The surface this binder covered was a long helical face on a NAB domain-containing protein from Amborella trichopoda, a strip of aliphatic and aromatic side chains bordered by lysines. The binder, an 89-residue miniprotein, laid its first two helices along that strip.

Target sequence: MSISFEDEEDVSEAALEACLMKDPKSQDIAHLREVVFWLRWEVEHYRSKLDFYEGKVEQAKETMSSVKRKLSRVMEIIC

Starting binder: SPLRDFIRRAASRAARSVADGLEDYVAQFLALVRRQERQGLRSPALIRLLIRIARDLLRAYEILRDNGIDDPDTRRNMRLIRDYLRRAA

Structure prediction before any mutation:
Amino acid sequence: MSISFEDEEDVSEAALEACLMKDPKSQDIAHLREVVFWLRWEVEHYRSKLDFYEGKVEQAKETMSSVKRKLSRVMEIIC
Amino acid sequence: SPLRDFIRRAASRAARSVADGLEDYVAQFLALVRRQERQGLRSPALIRLLIRIARDLLRAYEILRDNGIDDPDTRRNMRLIRDYLRRAA
Repeated sequence: MSISFEDEEDVSEAALEACLMKDPKSQDIAHLREVVFWLRWEVEHYRSKLDFYEGKVEQAKETMSSVKRKLSRVMEIIC
Repeated sequence: SPLRDFIRRAASRAARSVADGLEDYVAQFLALVRRQERQGLRSPALIRLLIRIARDLLRAYEILRDNGIDDPDTRRNMRLIRDYLRRAA
């Protein structure tokens, strides 16, 4: 379901593969931590944006439900 | 990034659906206003209900504009609704 972004964003996969092929010293571990940090930051950043957009759409949908009901009331009065 | 692109596409689809629904409701609203004006129906309760519908439609359009949706059809619809509110005030 979600995986197509990872396929299209080879940079993260290539960076991780490069780290796995490196010497297994602590330097490699520090690099992996940095990759994980930036991936987490990116996920959290875009999750926050998604929450914002979903909130706005939900607000508009609530307003539209109210409009639909009021239009029905007007139609009953006029028609 | 692909994640950004995915989120943008999902938000755009949802916003487009809302915009399409608003255009339909605006058409219905304006048709009912024309009928009300032609029939000379001046009930204060009816006019208050029409005014509230107009304000709700504007609020929904303002939400869409705040999220970057601003095209000529949206601008025209907002103008028509504001014109009605001016007449009804």

All structures and outcomes here came from computed models of the complex, and none was measured. Each variant was built on the best design so far, called the parent, and compared with it. Changes always refer to the binder.

L46Y replaced a leucine in the binder's second helix that sat against the target's Val74, Ile77 and Ile78. The variant was predicted to bind far more loosely than the parent. It could not be placed reliably on the target, perhaps because a large, rigid ring with a hydroxyl fitted poorly among those branched side chains.

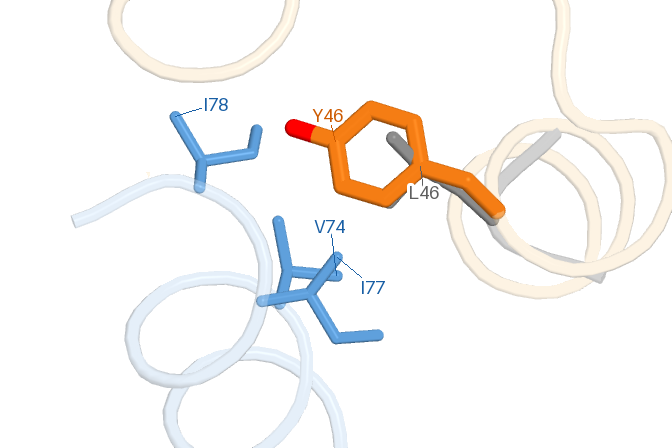
L46Y overlaid on the parent's pose by target Val74, Ile77 and Ile78, with the old side chain gray, the new one orange and target residues blue. Here and below, any dashes link polar atoms that lie close in one sampled model; the description keeps to bonds found in a majority of the models.

R4A shortened an arginine in the first helix that lay against the target's Tyr46. In predicted binding, the advantage went to the parent by a wide margin. No dependable complex emerged. Arginine can spread its long side chain across an aromatic ring, and alanine probably left too little to cover it.

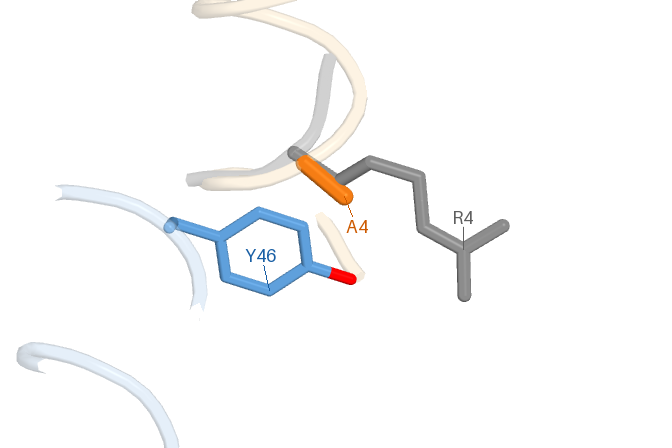
R4A overlaid on the parent's pose beside target Tyr46.

P2R+L49A+N67H altered Pro2, which had no lasting target contact, Leu49, which met the target's Lys70, Arg73 and Val74, and Asn67, which met its Lys56. Given these changes, the model expected greatly diminished binding. The pose became uncertain. Losing the leucine's nonpolar surface was a plausible cause, but the three effects could not be separated.

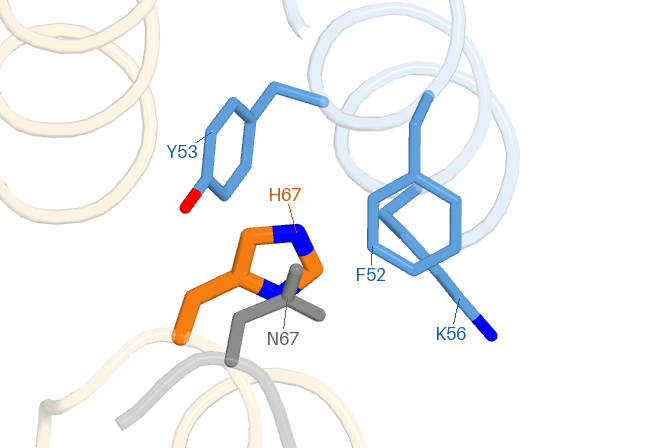
N67H overlaid on the parent's pose near target Phe52, Tyr53 and Lys56.

L46E put glutamate in place of the leucine facing the target's Val74, Ile77 and Ile78. The computed verdict was strongly unfavorable, with no credible binding pose. Burying a carboxylate among hydrocarbon side chains would cost it its water without supplying a partner charge.

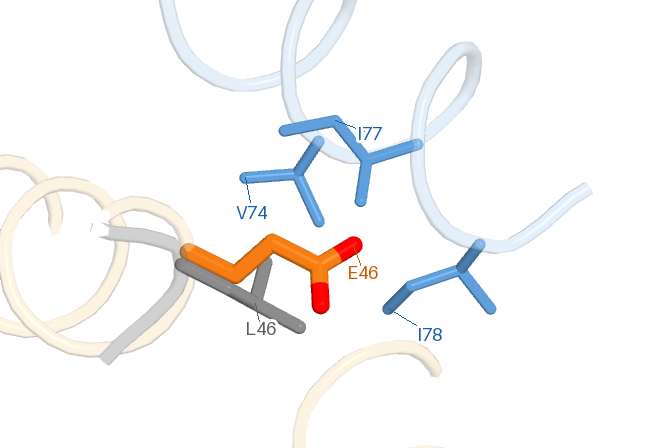
L46E overlaid on the parent's pose by target Val74, Ile77 and Ile78.

L46F offered the same three target residues a phenylalanine instead of Leu46. According to the prediction, this made the binder much worse at holding the target, and again no arrangement was convincing. Since tyrosine, glutamate and phenylalanine had all fared badly, the site seemed to need leucine's size and shape as well as its nonpolar character.

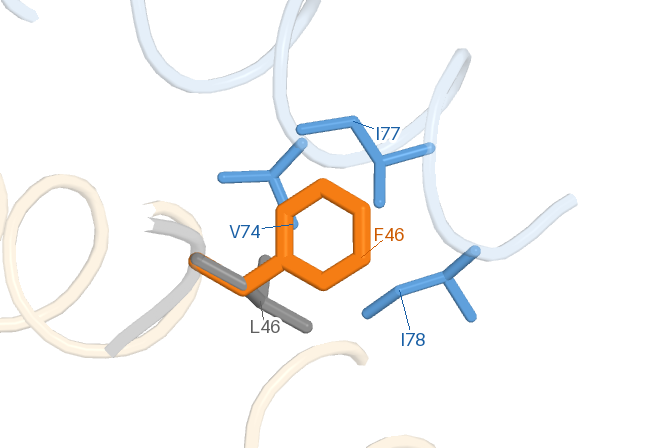
L46F overlaid on the parent's pose by target Val74, Ile77 and Ile78.

R4F exchanged the arginine on the target's Tyr46 for an aromatic residue. The modelled binding was looser than the parent's, though the drop was smaller than with alanine. Phe4 still rested on Tyr46. Bulk may therefore have supplied part of what arginine offered, with its charge or flexibility supplying the rest.

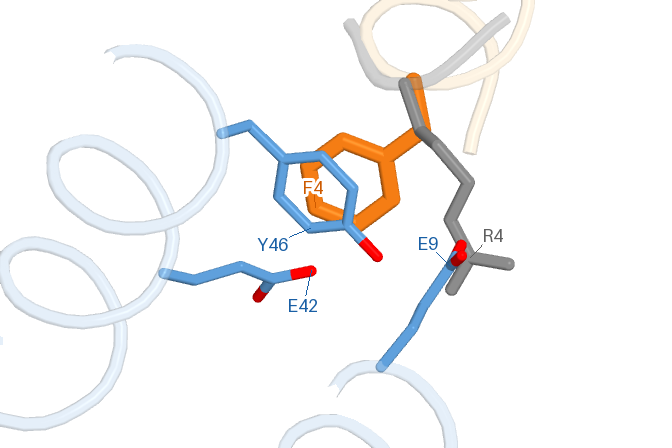
R4F with target Glu9, Glu42 and Tyr46, the parent overlaid on the new pose.

R4E+I7N+Y25H changed three first-helix residues: Arg4 on the target's Tyr46, Ile7 on its Tyr46 and Leu50, and Tyr25 on its Met64, Val67, Lys68 and Leu71. The prediction heavily favored the parent, and the variant found no trustworthy pose. Each change reduced the nonpolar surface on offer, so the harm may have been shared.

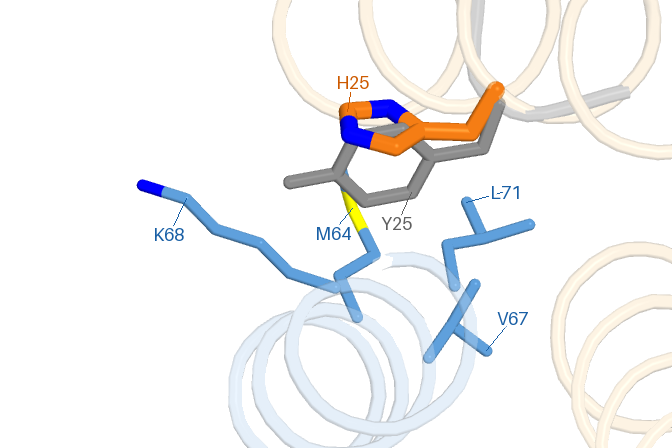
Y25H overlaid on the parent's pose among target Met64, Val67, Lys68 and Leu71.

P2Y+R52Y+I53E replaced the noncontacting Pro2, along with Arg52, which touched the target's Lys70, and Ile53, which touched both Lys70 and Leu71. Binding was expected to be sharply diminished. The model could not settle on a complex. A charge beside the target's Leu71 may have been costly despite the nearby lysine, although it was not tested alone.

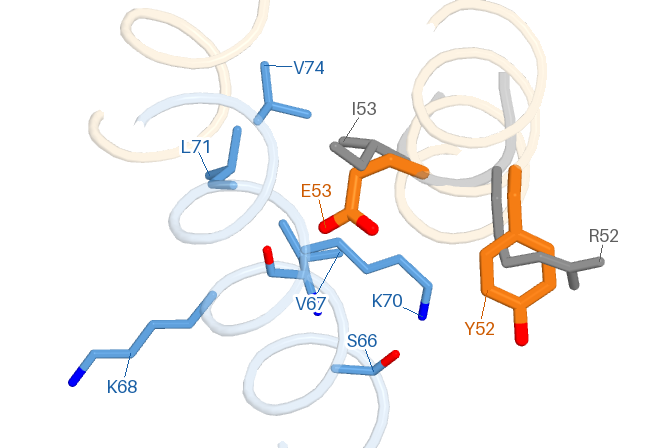
I53E and R52Y overlaid on the parent's pose near target Val67, Lys70 and Leu71.

Y25F+L32F+L57W removed the hydroxyl of Tyr25, which spanned the target's Met64, Val67, Lys68 and Leu71, and enlarged Leu32, on its Val74 and Met75, and Leu57, on its Val67. The verdict on predicted binding was very unfavorable. With no reliable pose to inspect, crowding by the two larger side chains remained only a guess.

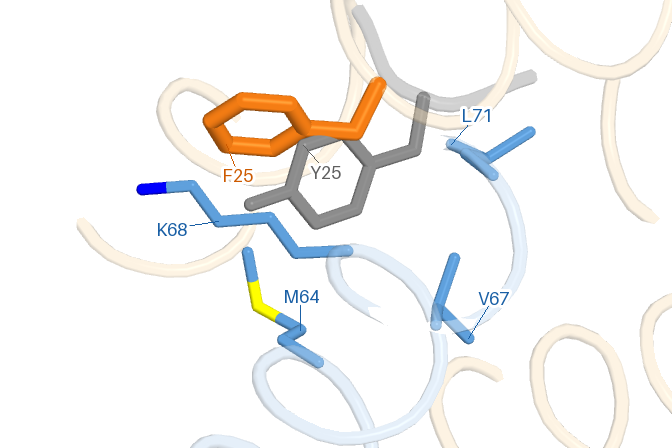
Y25F overlaid on the parent's pose among target Met64, Val67, Lys68 and Leu71.

V18F+Y25L+L46F changed Val18, which lay on the target's Lys61 and Met64, together with Tyr25 near its Val67 and Leu46 near its Ile77. The model rated this binder far worse at holding the target and gave it no firm placement. L46F had done as much alone, so little could be learned about its companions.

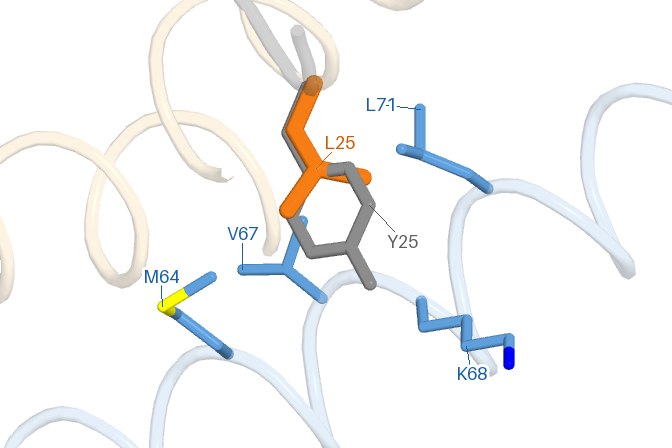
Y25L overlaid on the parent's pose among target Met64, Val67, Lys68 and Leu71.

R4E+L22K+Q28S reversed the charge of Arg4, on the target's Tyr46, added a charge at Leu22, on its Met64, and shortened Gln28, on its Leu71. Predicted binding was much looser than the parent's, and the docking was uncertain. The result matched the earlier losses at binder position 4, though lysine against methionine could also have contributed.

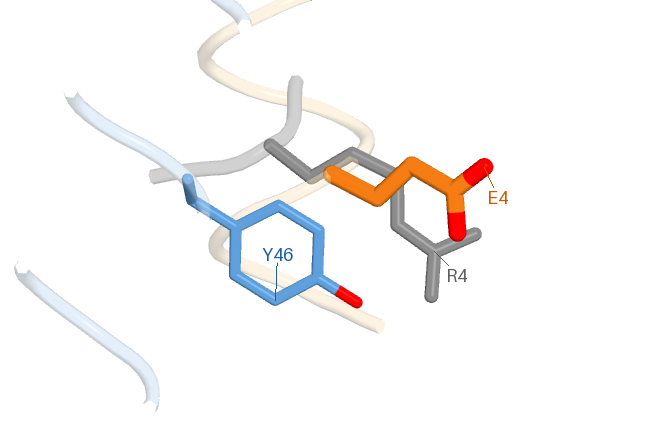
R4E beside target Tyr46.

I53T swapped the isoleucine on the target's Lys70 and Leu71 for a smaller, more polar residue. The computed comparison was about a tie, so the parent stayed. Thr53 kept both contacts, perhaps because threonine shares isoleucine's branching near the backbone. Elsewhere, binder Ile7 and Arg8 reached the target's Phe5 and binder Phe29 met its Leu71, with no evident net benefit.

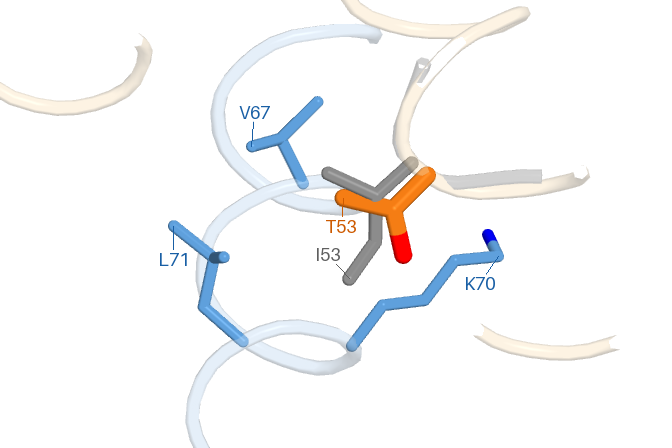
I53T with target Val67, Lys70 and Leu71, the parent overlaid on the new pose.

N67A trimmed the asparagine at the end of the second helix, which touched the target's Lys56. The model expected improved binding, and this variant became the parent. Ala67 kept Lys56 and added the target's Tyr53. Alanine favors helices, and its methyl group probably nestled against the ring more easily than a polar amide. Binder Ser1, Leu3 and Arg4 gained contacts with the target's Glu13, Glu42 and Phe5, respectively, while binder Ile7 lost Tyr46.

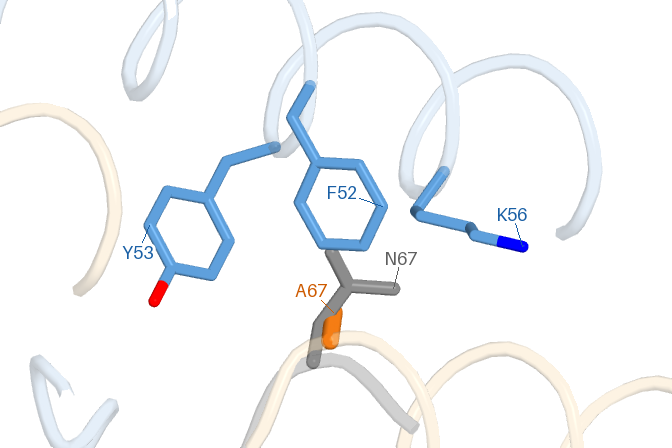
N67A with target Phe52, Tyr53 and Lys56, the parent overlaid on the new pose.

R35N+Q36F+I63V altered Arg35, on the target's Ile78 and Cys79, Gln36, which only grazed Ile78, and Ile63, on its Lys56, Gln59 and Ala60. The computed verdict was heavily unfavorable. Phe36 reached the target's Val74 and Ile78, but Asn35 held no stable contact and Val63 let go of Gln59. Binder Leu32 and Leu41 also lost the target's Met75 and Ile78, respectively. The new ring apparently could not repay the packing lost around it.

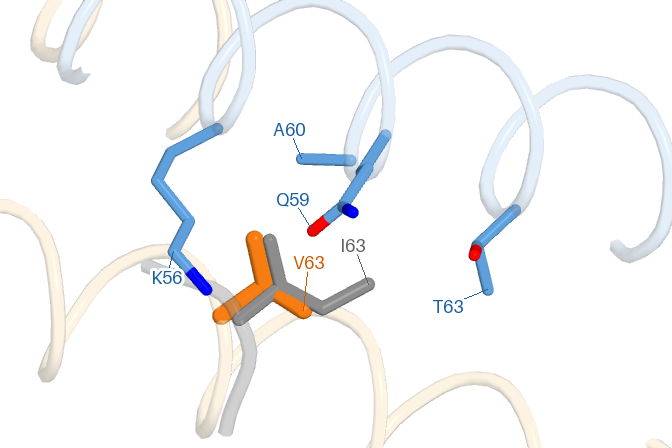
I63V beside target Lys56, Gln59, Ala60 and Thr63.

I7V+I69V+M78R shortened Ile7, then touching the target's Leu50, and the loop residue Ile69, on its Met1, and replaced Met78, a third-helix residue with no regular target contact. The prediction made this binder better at holding the target, and all three changes were carried forward. Val7 met the target's Phe5, Tyr46 and Leu50, and binder Arg4 formed a hydrogen bond to the backbone of Phe5. Val69 stayed on Met1, and Arg78 remained outside the interface. The smaller Val7 may have made room for the target's N-terminal segment, but its contribution was not isolated.

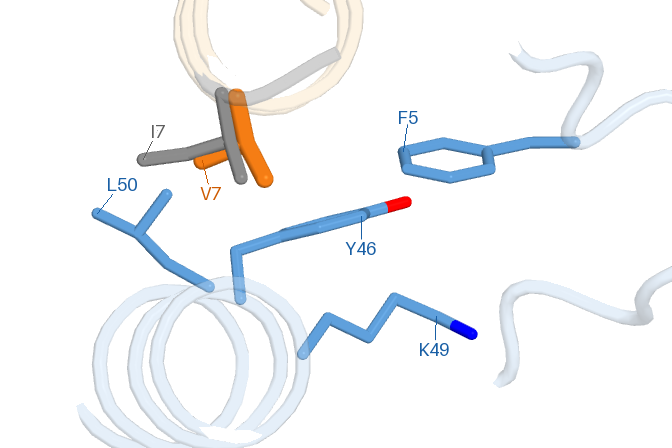
I7V among target Phe5, Tyr46, Lys49 and Leu50.

Y25W+F29R+V69A enlarged Tyr25, on the target's Met64, Val67, Lys68 and Leu71, put a charge at Phe29, which brushed Leu71, and shrank Val69, on the target's Met1. The variant was modelled as far looser than the parent and lacked a well-defined pose. Every variant replacing Tyr25 had now lost badly, though always with other changes present.

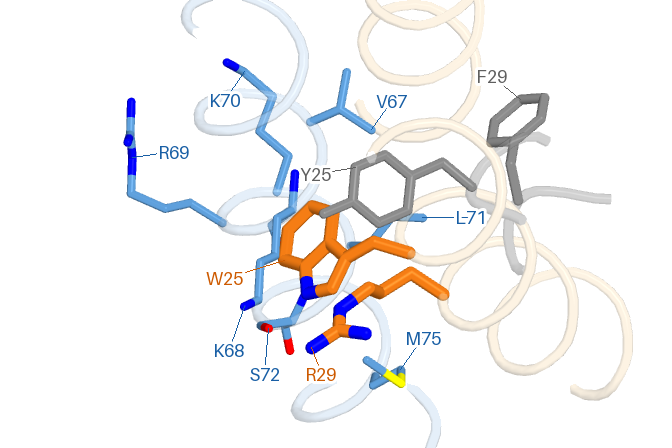
Y25W and F29R overlaid on the parent's pose near target Val67, Lys68, Leu71 and Met75.

A15V+R16W+L57I changed Ala15, in faint contact with the target's Ile3 and Val57, Arg16, on its Met1, and Leu57, on its Val67. In predicted binding the advantage went to the variant, which became the parent. Val15 packed against the target's Ile3, Trp16 both covered Met1 and hydrogen-bonded to its backbone, and Ile57 kept Val67. Binder Phe29 and Arg59 gained the target's Leu71 and Thr63, while a few other contacts lapsed. Better nonpolar cover of the target's N-terminus was a plausible reason, though the credit belonged to the set.

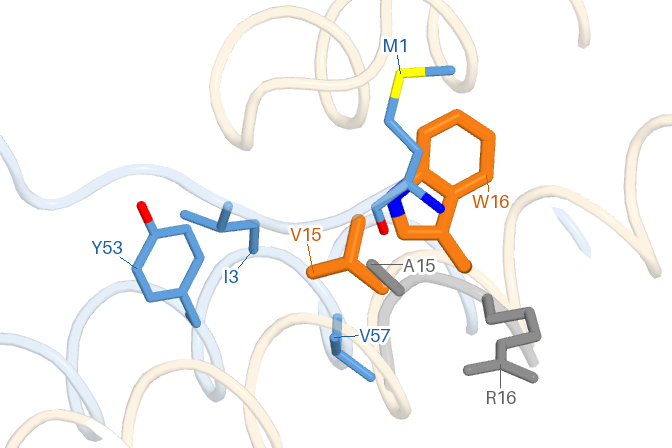
A15V and R16W with target Met1, Ile3, Tyr53 and Val57.

R8G removed a side chain that lay on the target's Ile3 and Phe5. The model expected essentially unaltered binding, and the parent was retained. Gly8 hardly reached either residue, so the contacts did not explain the tie, beyond suggesting that Arg8 added little.

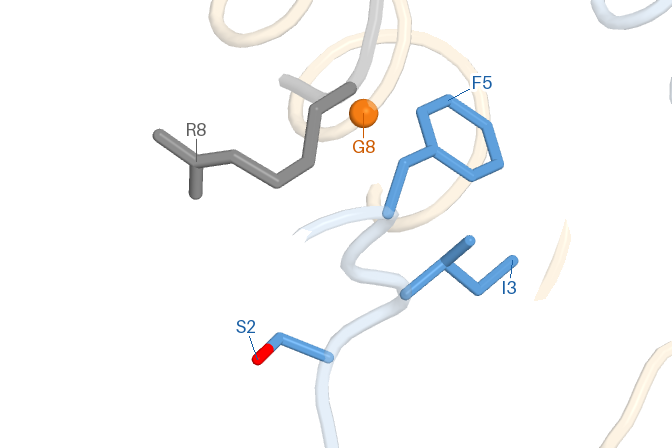
R8G near target Ser2, Ile3 and Phe5.

The best design overall thus carried I7V+A15V+R16W+L57I+N67A+I69V+M78R. It was predicted to bind far better than the starting binder, with a confidently modelled interface.

Final binder: SPLRDFVRRAASRAVWSVADGLEDYVAQFLALVRRQERQGLRSPALIRLLIRIARDILRAYEILRDAGVDDPDTRRNRRLIRDYLRRAA

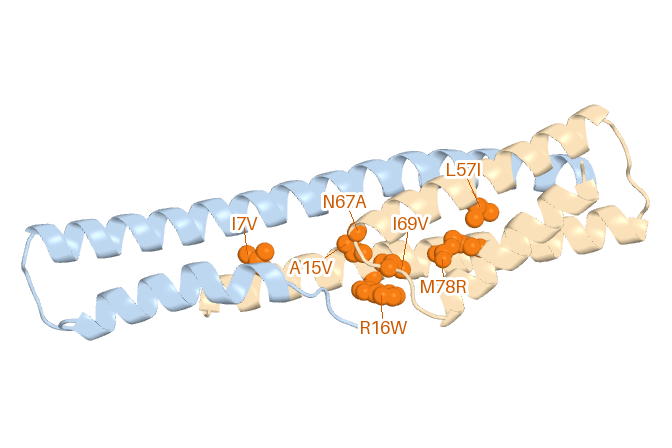
The whole final complex, with the target pale blue, the binder pale orange and side chains that differ from the start as orange spheres.

For this target, the predictions favored close, mostly nonpolar packing along the whole helical face. The clearest preferences were leucine at binder position 46, against the target's Val74, Ile77 and Ile78, and arginine at position 4, against its Tyr46. A small alanine was favored at position 67, beside the target's Tyr53 and Lys56. Position 53 tolerated either isoleucine or threonine, and position 8 could do without its side chain.

Evidence from combined changes was less direct. It supported keeping binder Tyr25 across the target's Met64, Val67, Lys68 and Leu71, along with Leu32, Arg35 and Leu49 toward the end of the target helix. It also favored valines at binder positions 7 and 15 and tryptophan at 16, next to the target's Phe5, Ile3 and Met1, respectively. Along the polar border, the final model paired binder Asp56 with the target's Ser66 and Lys70, and binder Asp66 with its Lys56, though neither aspartate was varied.

The predictions argued against aromatic rings or a negative charge at binder position 46 and against replacing Arg4. More tentatively, they discouraged placing charges against the target's nonpolar strip or enlarging several already packed side chains at once.